# Antibody Substitutions against a DUF6455 Domain Protein

The target is a DUF6455 domain-containing protein from Rhodobacterales, and the binder is an antibody Fv made of one heavy and one light variable domain. The site combines loop residues near the target's start (M1 to E6) with helical residues, among them P8, W11 and R15, then P26, V29 and L30, then R36 to E41. It is largely nonpolar, with charges at E6, R15, R36 and E41.

Target sequence: MIGYVEAPRAWSLTRGMARVAGVNLPDAVLEGWLTRAELAEMVDRCQTCTASDACTGWLSHSGRSTVLPAFCRNKTEIEALAS

Starting antibody, heavy then light: VH: EVQLVQSGAEVKKPGASVKVSCKASGYTFEDYWLYWVRQAPGQGLEWIGEIYPGDGAKNFNEKFKSRATLTVDTSTSTAYLELSSLRSEDTAVYYCARLDKESYWGQGTLVTVSS VL: DIQMTQSPSSLSASVGDRVTITCKASQNIRNFLAWFQQKPGKAPKGLIYSASTLFSGVPSRFSGSGSGTDFTLTISSLQPEDFATYYCQQYYNIPLTFGQGTKVEIK

The predicted pose of the binder on its target:
């Protein structure tokens, strides 16, 4: 798919996790830290993720954190962008 | 039935601005990225940018970043492209599109920039 | 910017012919490649995304192949409604860029 948002929930969760870590994903693409394809793959991982209830619950209780939960399939990528 | 209906043709002088509208119907406007593409007469396609109406996330072609503004009005399900400091090379048909597993395009808006 | 180069720029073909159009990217774009069809005076129409996946409602005579830098659109048996201009487009990175187009004309 050309867009990253066949699954609007997946976009919201991906962006939410990034923002908890202080990462703005569209800005990362504009600034060259992330390709558009890499962002699309991050969203796709959330779309196929089986931990979405845990993700939603964690996001509702989290302010800011430099360490993302172990269940997050985008943990490594997001934390690398934050460092 | 998904539809993207664009505003009518515009004639502008160099240095002016134009605002093209794209009214969406038949789907949840907030849930899908919208793309803006233009085509100069007799030429190929050029990507301008993209916007997600649900949260206002945007990407732009750097060529247009200083002159283009992408906005949405979710209450009317309408997206807008505003292009400022118009030049004659901005003469083109401007399209909005929703591109996922399905391909939906507006009918196009001709903007003519002439002195 | 990633440049997309199509070949040929134009071709003439008869109804029933097998038509092949190629697209070359200036760098590896993996499978982040789409094909569009445009008829005169009309908006473009999506045919293929992810190099080989058909958009909804697109006839199965259209197929796409390739990855990396070299891509092919094939029309297995050209129909009267397939005379149009075809564009490839990469969406691997911004800015999204199109090939220059290939015009398919009646022989």
């Amino acid at each position: 798919m050309i867009g990253y948002v066949e699954a609007p929930r997946a976009w919201s969760l991906t962006r939410g996790m990034a923002r908890v870590a202080g990462v703005n994903l569209p800005d990362a693409v504009l600034e060259g830290w992330l390709t558009r394809a890499e962002l699309a793959e991050m969203v796709d991982r959330c779309q196929t993720c089986t931990a979405s209830d845990a993700c939603t619950g964690w996001l509702s209780h989290s302010g800011r954190s430099t360490v993302l939960p172990a269940f997050c399939r985008n943990k490594t990528e997001i934390e690398a962008l934050a460092s | 039935e998904v539809q993207l209906v664009q505003s009518g043709a515009e004639v502008k002088k160099p240095g002016a601005s134009v605002k093209v509208s794209c009214k969406a119907s038949g789907y949840t406007f907030e849930d899908y990225w919208l793309y803006w593409v233009r085509q100069a007469p007799g030429q190929g396609l050029e990507w301008i940018g993209e916007i997600y109406p649900g949260d206002g996330a945007k990407n732009f072609n750097e060529k247009f970043k200083s002159r283009a503004t992408l906005t949405v009005d979710t209450s009317t399900s309408t997206a807008y492209l505003e292009l400022s400091s118009l030049r004659s090379e901005d003469t083109a048909v401007y399209y909005c599109a929703r591109l996922d597993k399905e391909s939906y395009w507006g009918q196009g808006t001709l903007v003519t920039v002439s002195s | 910017d990633i440049q997309m180069t199509q070949s040929p720029s134009s071709l003439s073909a008869s109804v029933g012919d097998r038509v092949t159009i190629t697209c070359k990217a200036s760098q590896n774009i993996r499978n982040f490649l789409a094909w569009f069809q445009q008829k005169p005076g009309k908006a473009p129409k999506g045919l293929i995304y992810s190099a080989s996946t058909l958009f909804s409602g697109v006839p199965s005579r259209f197929s796409g192949s390739g990855s990396g830098t070299d891509f092919t659109l094939t029309i297995s048996s050209l129909q009267p409604e397939d005379f149009a201009t075809y564009y490839c487009q990469q969406y691997y990175n911004i800015p999204l860029t199109f090939g220059q187009g290939t015009k398919v004309e009646i022989k």

Both the structures and the verdicts on binding, whether better, worse or unchanged, come from computation, not from measurement. Antibody residues are numbered sequentially along each chain. In the starting model, heavy E50 pairs with target R36, heavy D55 with R15, heavy K101 with E6 and light R30 with E41, while heavy W33 and light I94 supply nonpolar contact. Each mutant below is built on the running best, which changes only when a mutant is predicted to bind better.

1. How is the predicted thermodynamic favourability of binding affected by heavy E50Q? It goes down, and by a large margin, so the running best stays as it is. E50 sits in CDR-H2 and forms a salt bridge with target R36. With Q50 the model finds no dependable placement against the target. Glutamine is close to glutamate in size but carries no charge, so the likely reason is the loss of a negative partner for R36.

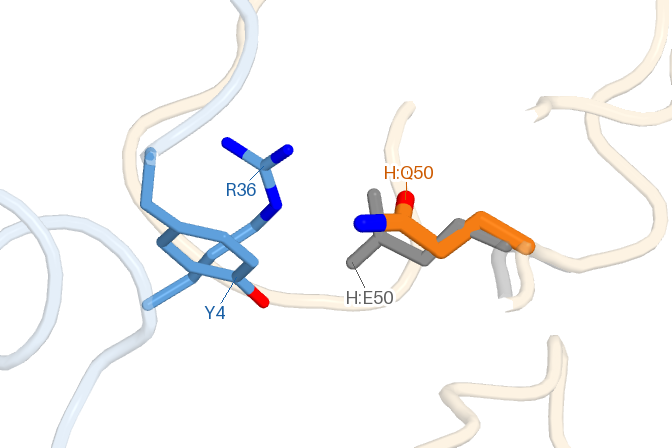
Heavy E50Q laid onto the earlier design's pose, with the old side chain in gray, the new one in orange and target residues Y4 and R36 in blue. The close-ups each come from a single predicted structure, whose polar contacts are dashed; a bond that most other predictions lack is treated as absent in the text.

2. Could you please describe how the heavy E50F mutant is predicted to fare against the target compared with the running best? It fares far worse, and the substitution is dropped. The same salt bridge from E50 to target R36 is at stake, and again no reliable pose emerges for the mutant. Phenylalanine is uncharged as well as bulkier, so it probably cannot replace what glutamate offers an arginine.

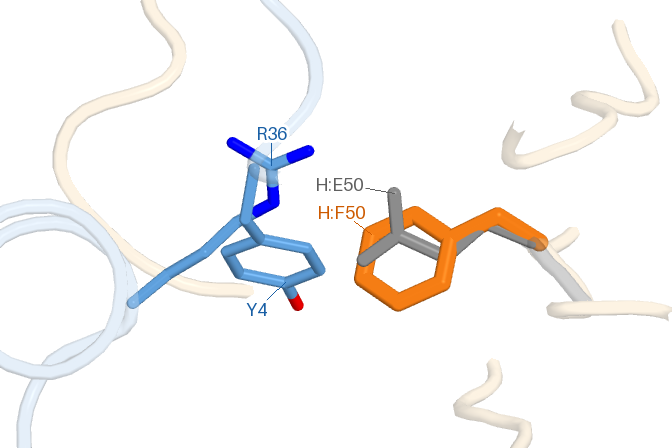
Heavy E50F laid onto the earlier design's pose, with target residues Y4 and R36.

3. Pick the right word for the predicted binding of the light I94W mutant: stronger or weaker? Weaker, by a wide margin, so I94 is kept. This CDR-L3 residue rests against target V29, L30 and R36. Once tryptophan takes its place, the model no longer gives a trustworthy pose. Both side chains are largely nonpolar, so size is the likelier problem: the space that holds isoleucine may not admit a much larger ring system.

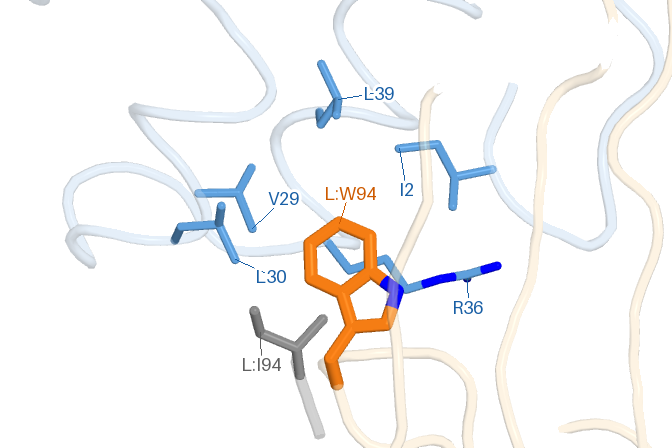
Light I94W, with target residues I2, V29, L30, R36 and L39.

4. Where does the heavy W33Y mutant stand relative to the running best in predicted binding to the target? Far behind it, so W33 remains. In CDR-H1, W33 lies against target Y4 and V5. The tyrosine mutant yields no pose that can be relied on. Tyrosine is still aromatic, but it is smaller and more polar, which suggests that this spot needs the broader nonpolar surface of tryptophan.

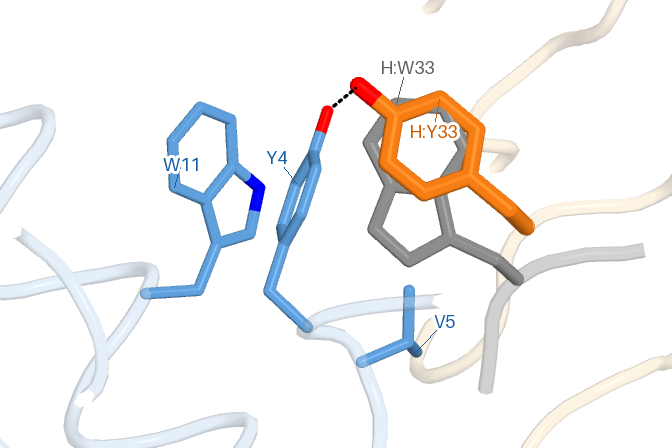
Heavy W33Y, with target residues Y4, V5 and W11.

5. How does heavy Y35V affect the predicted favourability of binding? It leaves it about the same, and the running best is retained. Y35, in CDR-H1, makes one hydrogen bond to the backbone of target G3 and another to target R36. Valine cannot make either through its side chain, and V35 shows no lasting contact of its own. The two hydrogen bonds therefore seem to add little net benefit, perhaps because polar groups also give up contact with water when they are buried.

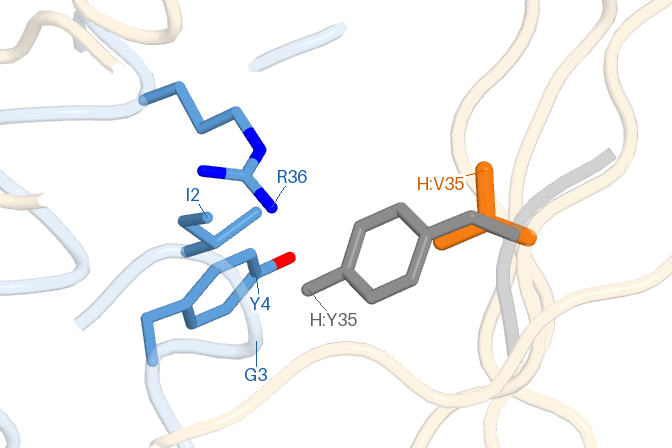
Heavy Y35V, with target residues I2, G3, Y4 and R36.

6. How is the heavy Y32A mutant predicted to fare beside the running best? It fares better, and it becomes the new running best. Y32 is a CDR-H1 residue that only grazes target V5, and A32 makes no lasting contact in its place. So little is lost when the large side chain goes, but the contacts do not show where the gain comes from. Relief of crowding by a smaller residue is one possibility.

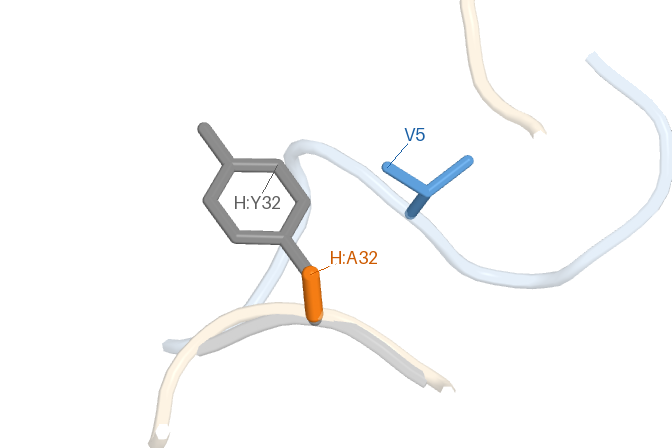
Heavy Y32A, with target residue V5.

7. Stronger or weaker: which word suits the predicted binding of the heavy L99W mutant? Weaker, and by a great deal, so L99 stays. Leucine at this CDR-H3 position nestles against target I2. Tryptophan has only a marginal contact with target G3, and the whole antibody shifts in its modelled pose. The likely cause is bulk, since a side chain this large may not fit where leucine does.

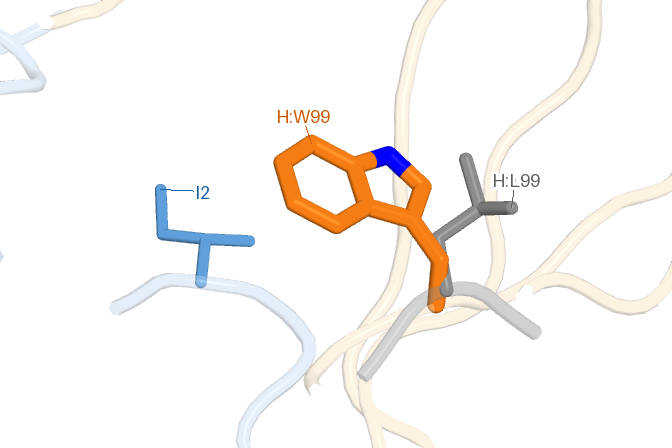
Heavy L99W, with target residue I2.

8. Would you please say where the light L96Q mutant is predicted to stand against the running best? It stands far behind, and the substitution is not kept. L96, in CDR-L3, packs against target R36. The glutamine mutant gives no pose worth trusting. Glutamine is polar where leucine is nonpolar, so the probable loss is greasy contact, which an arginine can offer along its carbon chain despite its charged end.

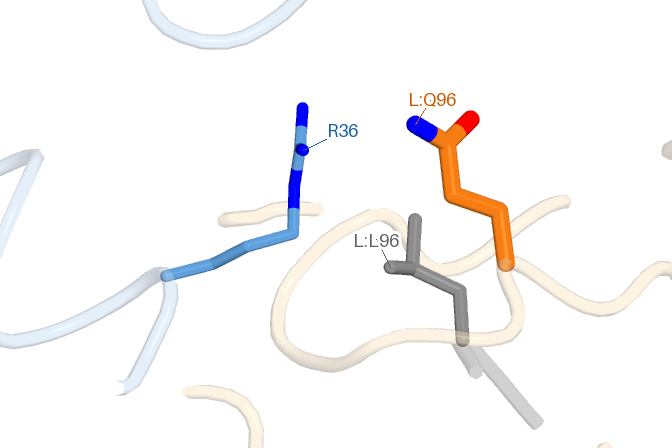
Light L96Q, with target residue R36.

9. What does heavy G56D do to the predicted favourability of binding? It raises it, and the substitution joins Y32A in the running best. Position 56 is in CDR-H2, where G56 has no lasting contact with the target, and neither does D56. The contacts therefore do not explain the gain.

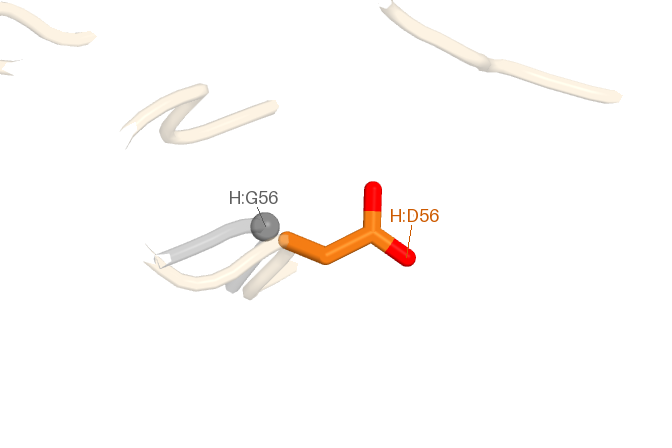
Heavy G56D, with no target residue close enough to be drawn.

10. How is the heavy N59D mutant expected to fare compared with the running best? It fares worse, so N59 is left in place for now. This CDR-H2 residue lightly touches target P26, V29 and L30. D59 keeps those slight contacts and adds another to M1. The contacts hardly differ, but the charge does, and a negative group is probably poorly served beside so many nonpolar side chains.

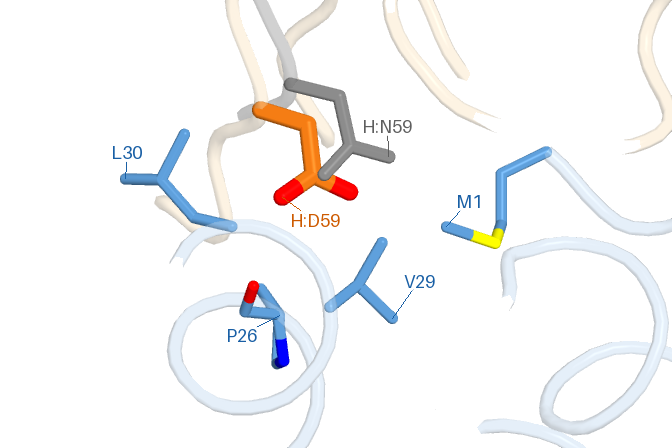
Heavy N59D, with target residues M1, P26, V29 and L30.

11. Choose a word for the predicted binding of the heavy N59F mutant: stronger or weaker? Stronger, and the substitution is carried forward with Y32A and G56D. In place of asparagine's light touch on target P26, V29 and L30, F59 packs firmly against all three and also against M1 and L39. A large nonpolar ring plausibly suits this greasy patch far better than a small polar side chain.

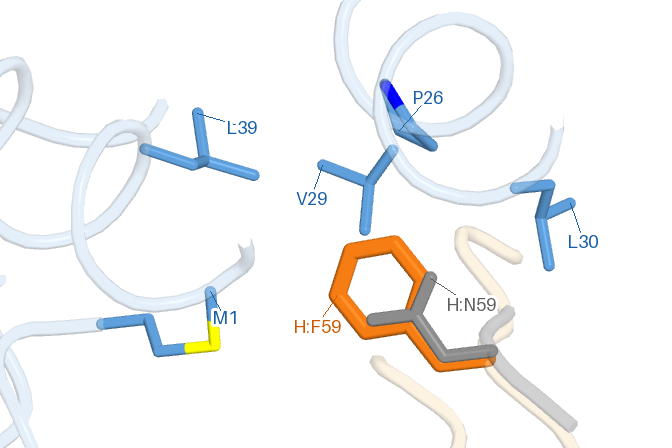
Heavy N59F, with target residues M1, P26, V29, L30 and L39.

12. Where is the light Y91T mutant predicted to stand relative to the running best? About level with it, so Y91 is retained. In the current model this CDR-L3 residue packs on target G3 and Y4, and its backbone hydrogen-bonds to R36. T91 loses the contact with G3 but keeps the other two, while light F36 gains contact with Y4. The surviving contacts may be enough to offset the smaller side chain.

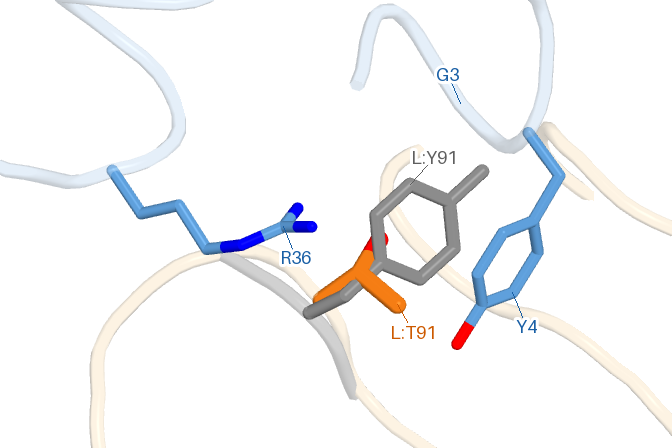
Light Y91T, with target residues G3, Y4 and R36.

13. Does light R30N change the predicted favourability of binding? It is about unchanged, and the running best stands. R30, in CDR-L1, forms a salt bridge with target E41, whereas N30 merely brushes against that residue. Heavy F59 also loses its contact with M1. The salt bridge seems to contribute little overall, perhaps because both charges are also well satisfied by water.

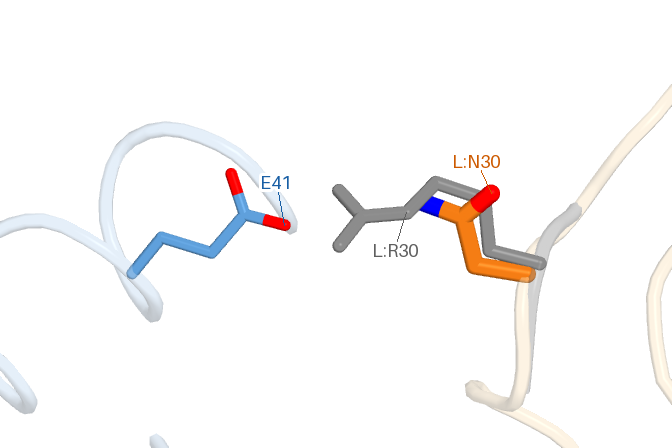
Light R30N, with target residue E41.

14. In brief, how does the heavy D100L mutant compare with the running best by prediction? It fares worse, and D100 is kept. This CDR-H3 aspartate packs on target E6 and hydrogen-bonds to its backbone. L100 packs on M1 and E6 but cannot make that hydrogen bond. Contacts from heavy A32 and W33 to E6 disappear too, including a hydrogen bond from the W33 backbone. The lost polar contact probably outweighs the added nonpolar one.

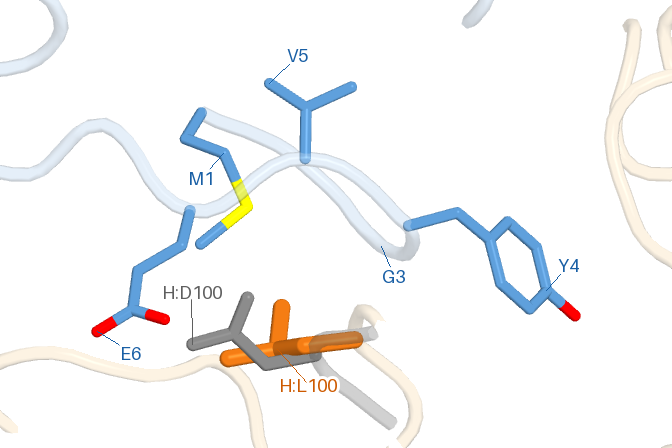
Heavy D100L, with target residues M1, G3, Y4, V5 and E6.

15. Is the light F32N mutant's predicted binding stronger or weaker? Neither; it is about equal, so F32 stays. F32 is in CDR-L1 and packs on target A37, which N32 scarcely reaches. The hydrogen bond from light Y91's backbone to R36 is also lost. Alanine offers only a small surface, which may be why giving up the aromatic ring costs so little.

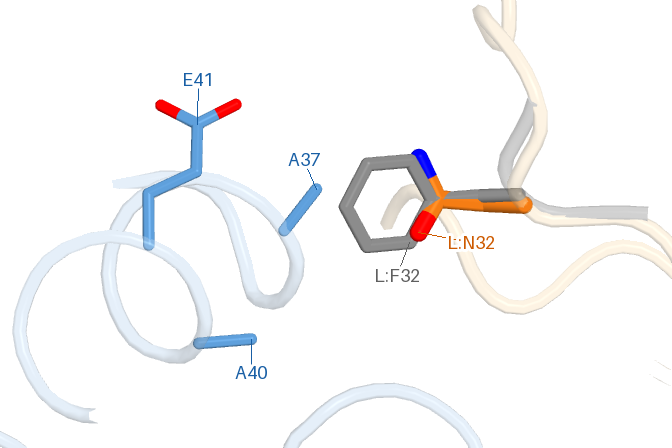
Light F32N, with target residues A37, A40 and E41.

16. Against the running best, where does the light Y91S mutant stand in predicted binding? Roughly level, and the running best does not change. Y91 packs on target G3 and Y4 and has its backbone hydrogen bond to R36; S91 keeps only faint contact with Y4 and R36. Heavy F59 loses M1 as well. As with threonine, a small side chain appears to be tolerated, so tyrosine's bulk is probably not essential here.

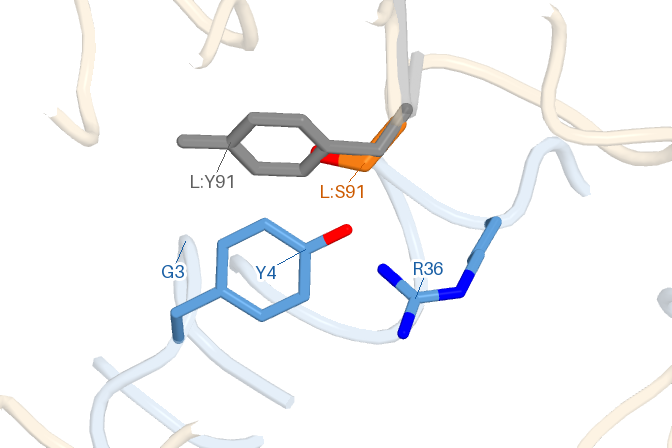
Light Y91S, with target residues G3, Y4 and R36.

17. How is the predicted favourability of binding affected by light Y91H? It is more or less unaffected, and Y91 is kept. H91 still packs on target Y4, but contact with G3 and the backbone hydrogen bond to R36 are gone. Histidine retains an aromatic ring, yet threonine and serine do about as well without one, so aromaticity does not seem to be required at this position.

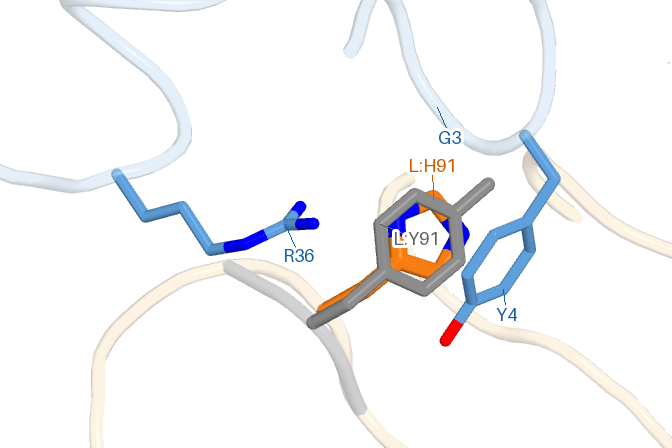
Light Y91H, with target residues G3, Y4 and R36.

18. How is the heavy F59I mutant predicted to fare against the target beside the running best? About equally, so F59 remains. The phenylalanine packs on target M1, P26, V29, L30 and L39, while I59 packs on P26 alone. Despite that narrower contact, isoleucine is still nonpolar, and this shared character may matter more here than the ring itself.

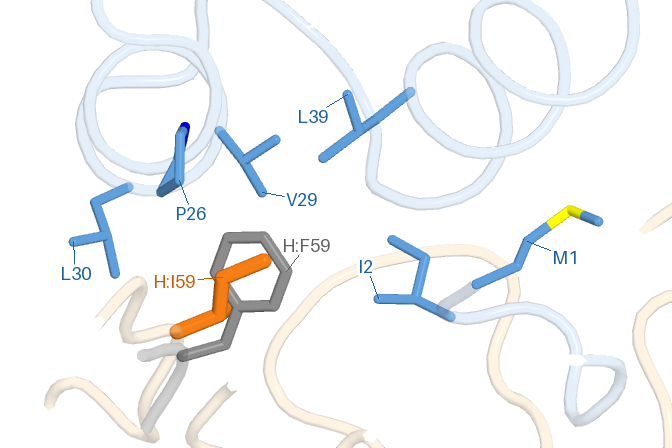
Heavy F59I, with target residues M1, I2, P26, V29, L30 and L39.

The overall best design therefore carries heavy Y32A/G56D/N59F and an unchanged light chain. It is predicted to bind far better than the starting antibody.

Final antibody, heavy then light: VH: EVQLVQSGAEVKKPGASVKVSCKASGYTFEDAWLYWVRQAPGQGLEWIGEIYPGDDAKFFNEKFKSRATLTVDTSTSTAYLELSSLRSEDTAVYYCARLDKESYWGQGTLVTVSS VL: DIQMTQSPSSLSASVGDRVTITCKASQNIRNFLAWFQQKPGKAPKGLIYSASTLFSGVPSRFSGSGSGTDFTLTISSLQPEDFATYYCQQYYNIPLTFGQGTKVEIK

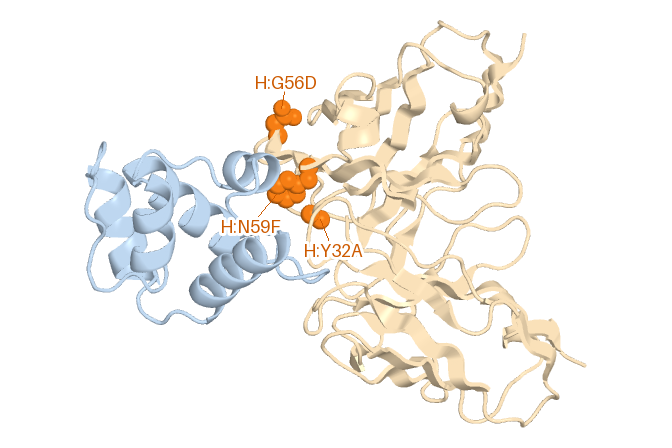
The whole final complex, with the target in pale blue, the binder in pale orange and the side chains that differ from the start as orange spheres.

What does this target want from a binder? The predictions favor a negative charge at heavy 50 facing target R36, since neither a neutral look-alike nor an aromatic ring replaces it. They favor tryptophan at heavy 33, near the target's first loop, and aspartate rather than leucine at heavy 100, beside E6. At heavy 59, facing M1, P26, V29, L30 and L39, they favor a nonpolar side chain: phenylalanine improves on asparagine, isoleucine about matches phenylalanine, and aspartate is worse than asparagine.

Moderate nonpolar residues look best at heavy 99, light 94 and light 96. Tryptophan is best avoided at the first two, and glutamine at the third. Heavy 35 and light 30, 32 and 91 appear more forgiving, because the substitutions tried there change little even when contacts are lost. Alanine at heavy 32 and aspartate at heavy 56 are each favored, though the contacts do not say why. The broader lesson is to match charge at R36 and greasy surface at the nonpolar patch, and to be wary of adding bulk where a moderate side chain already fits.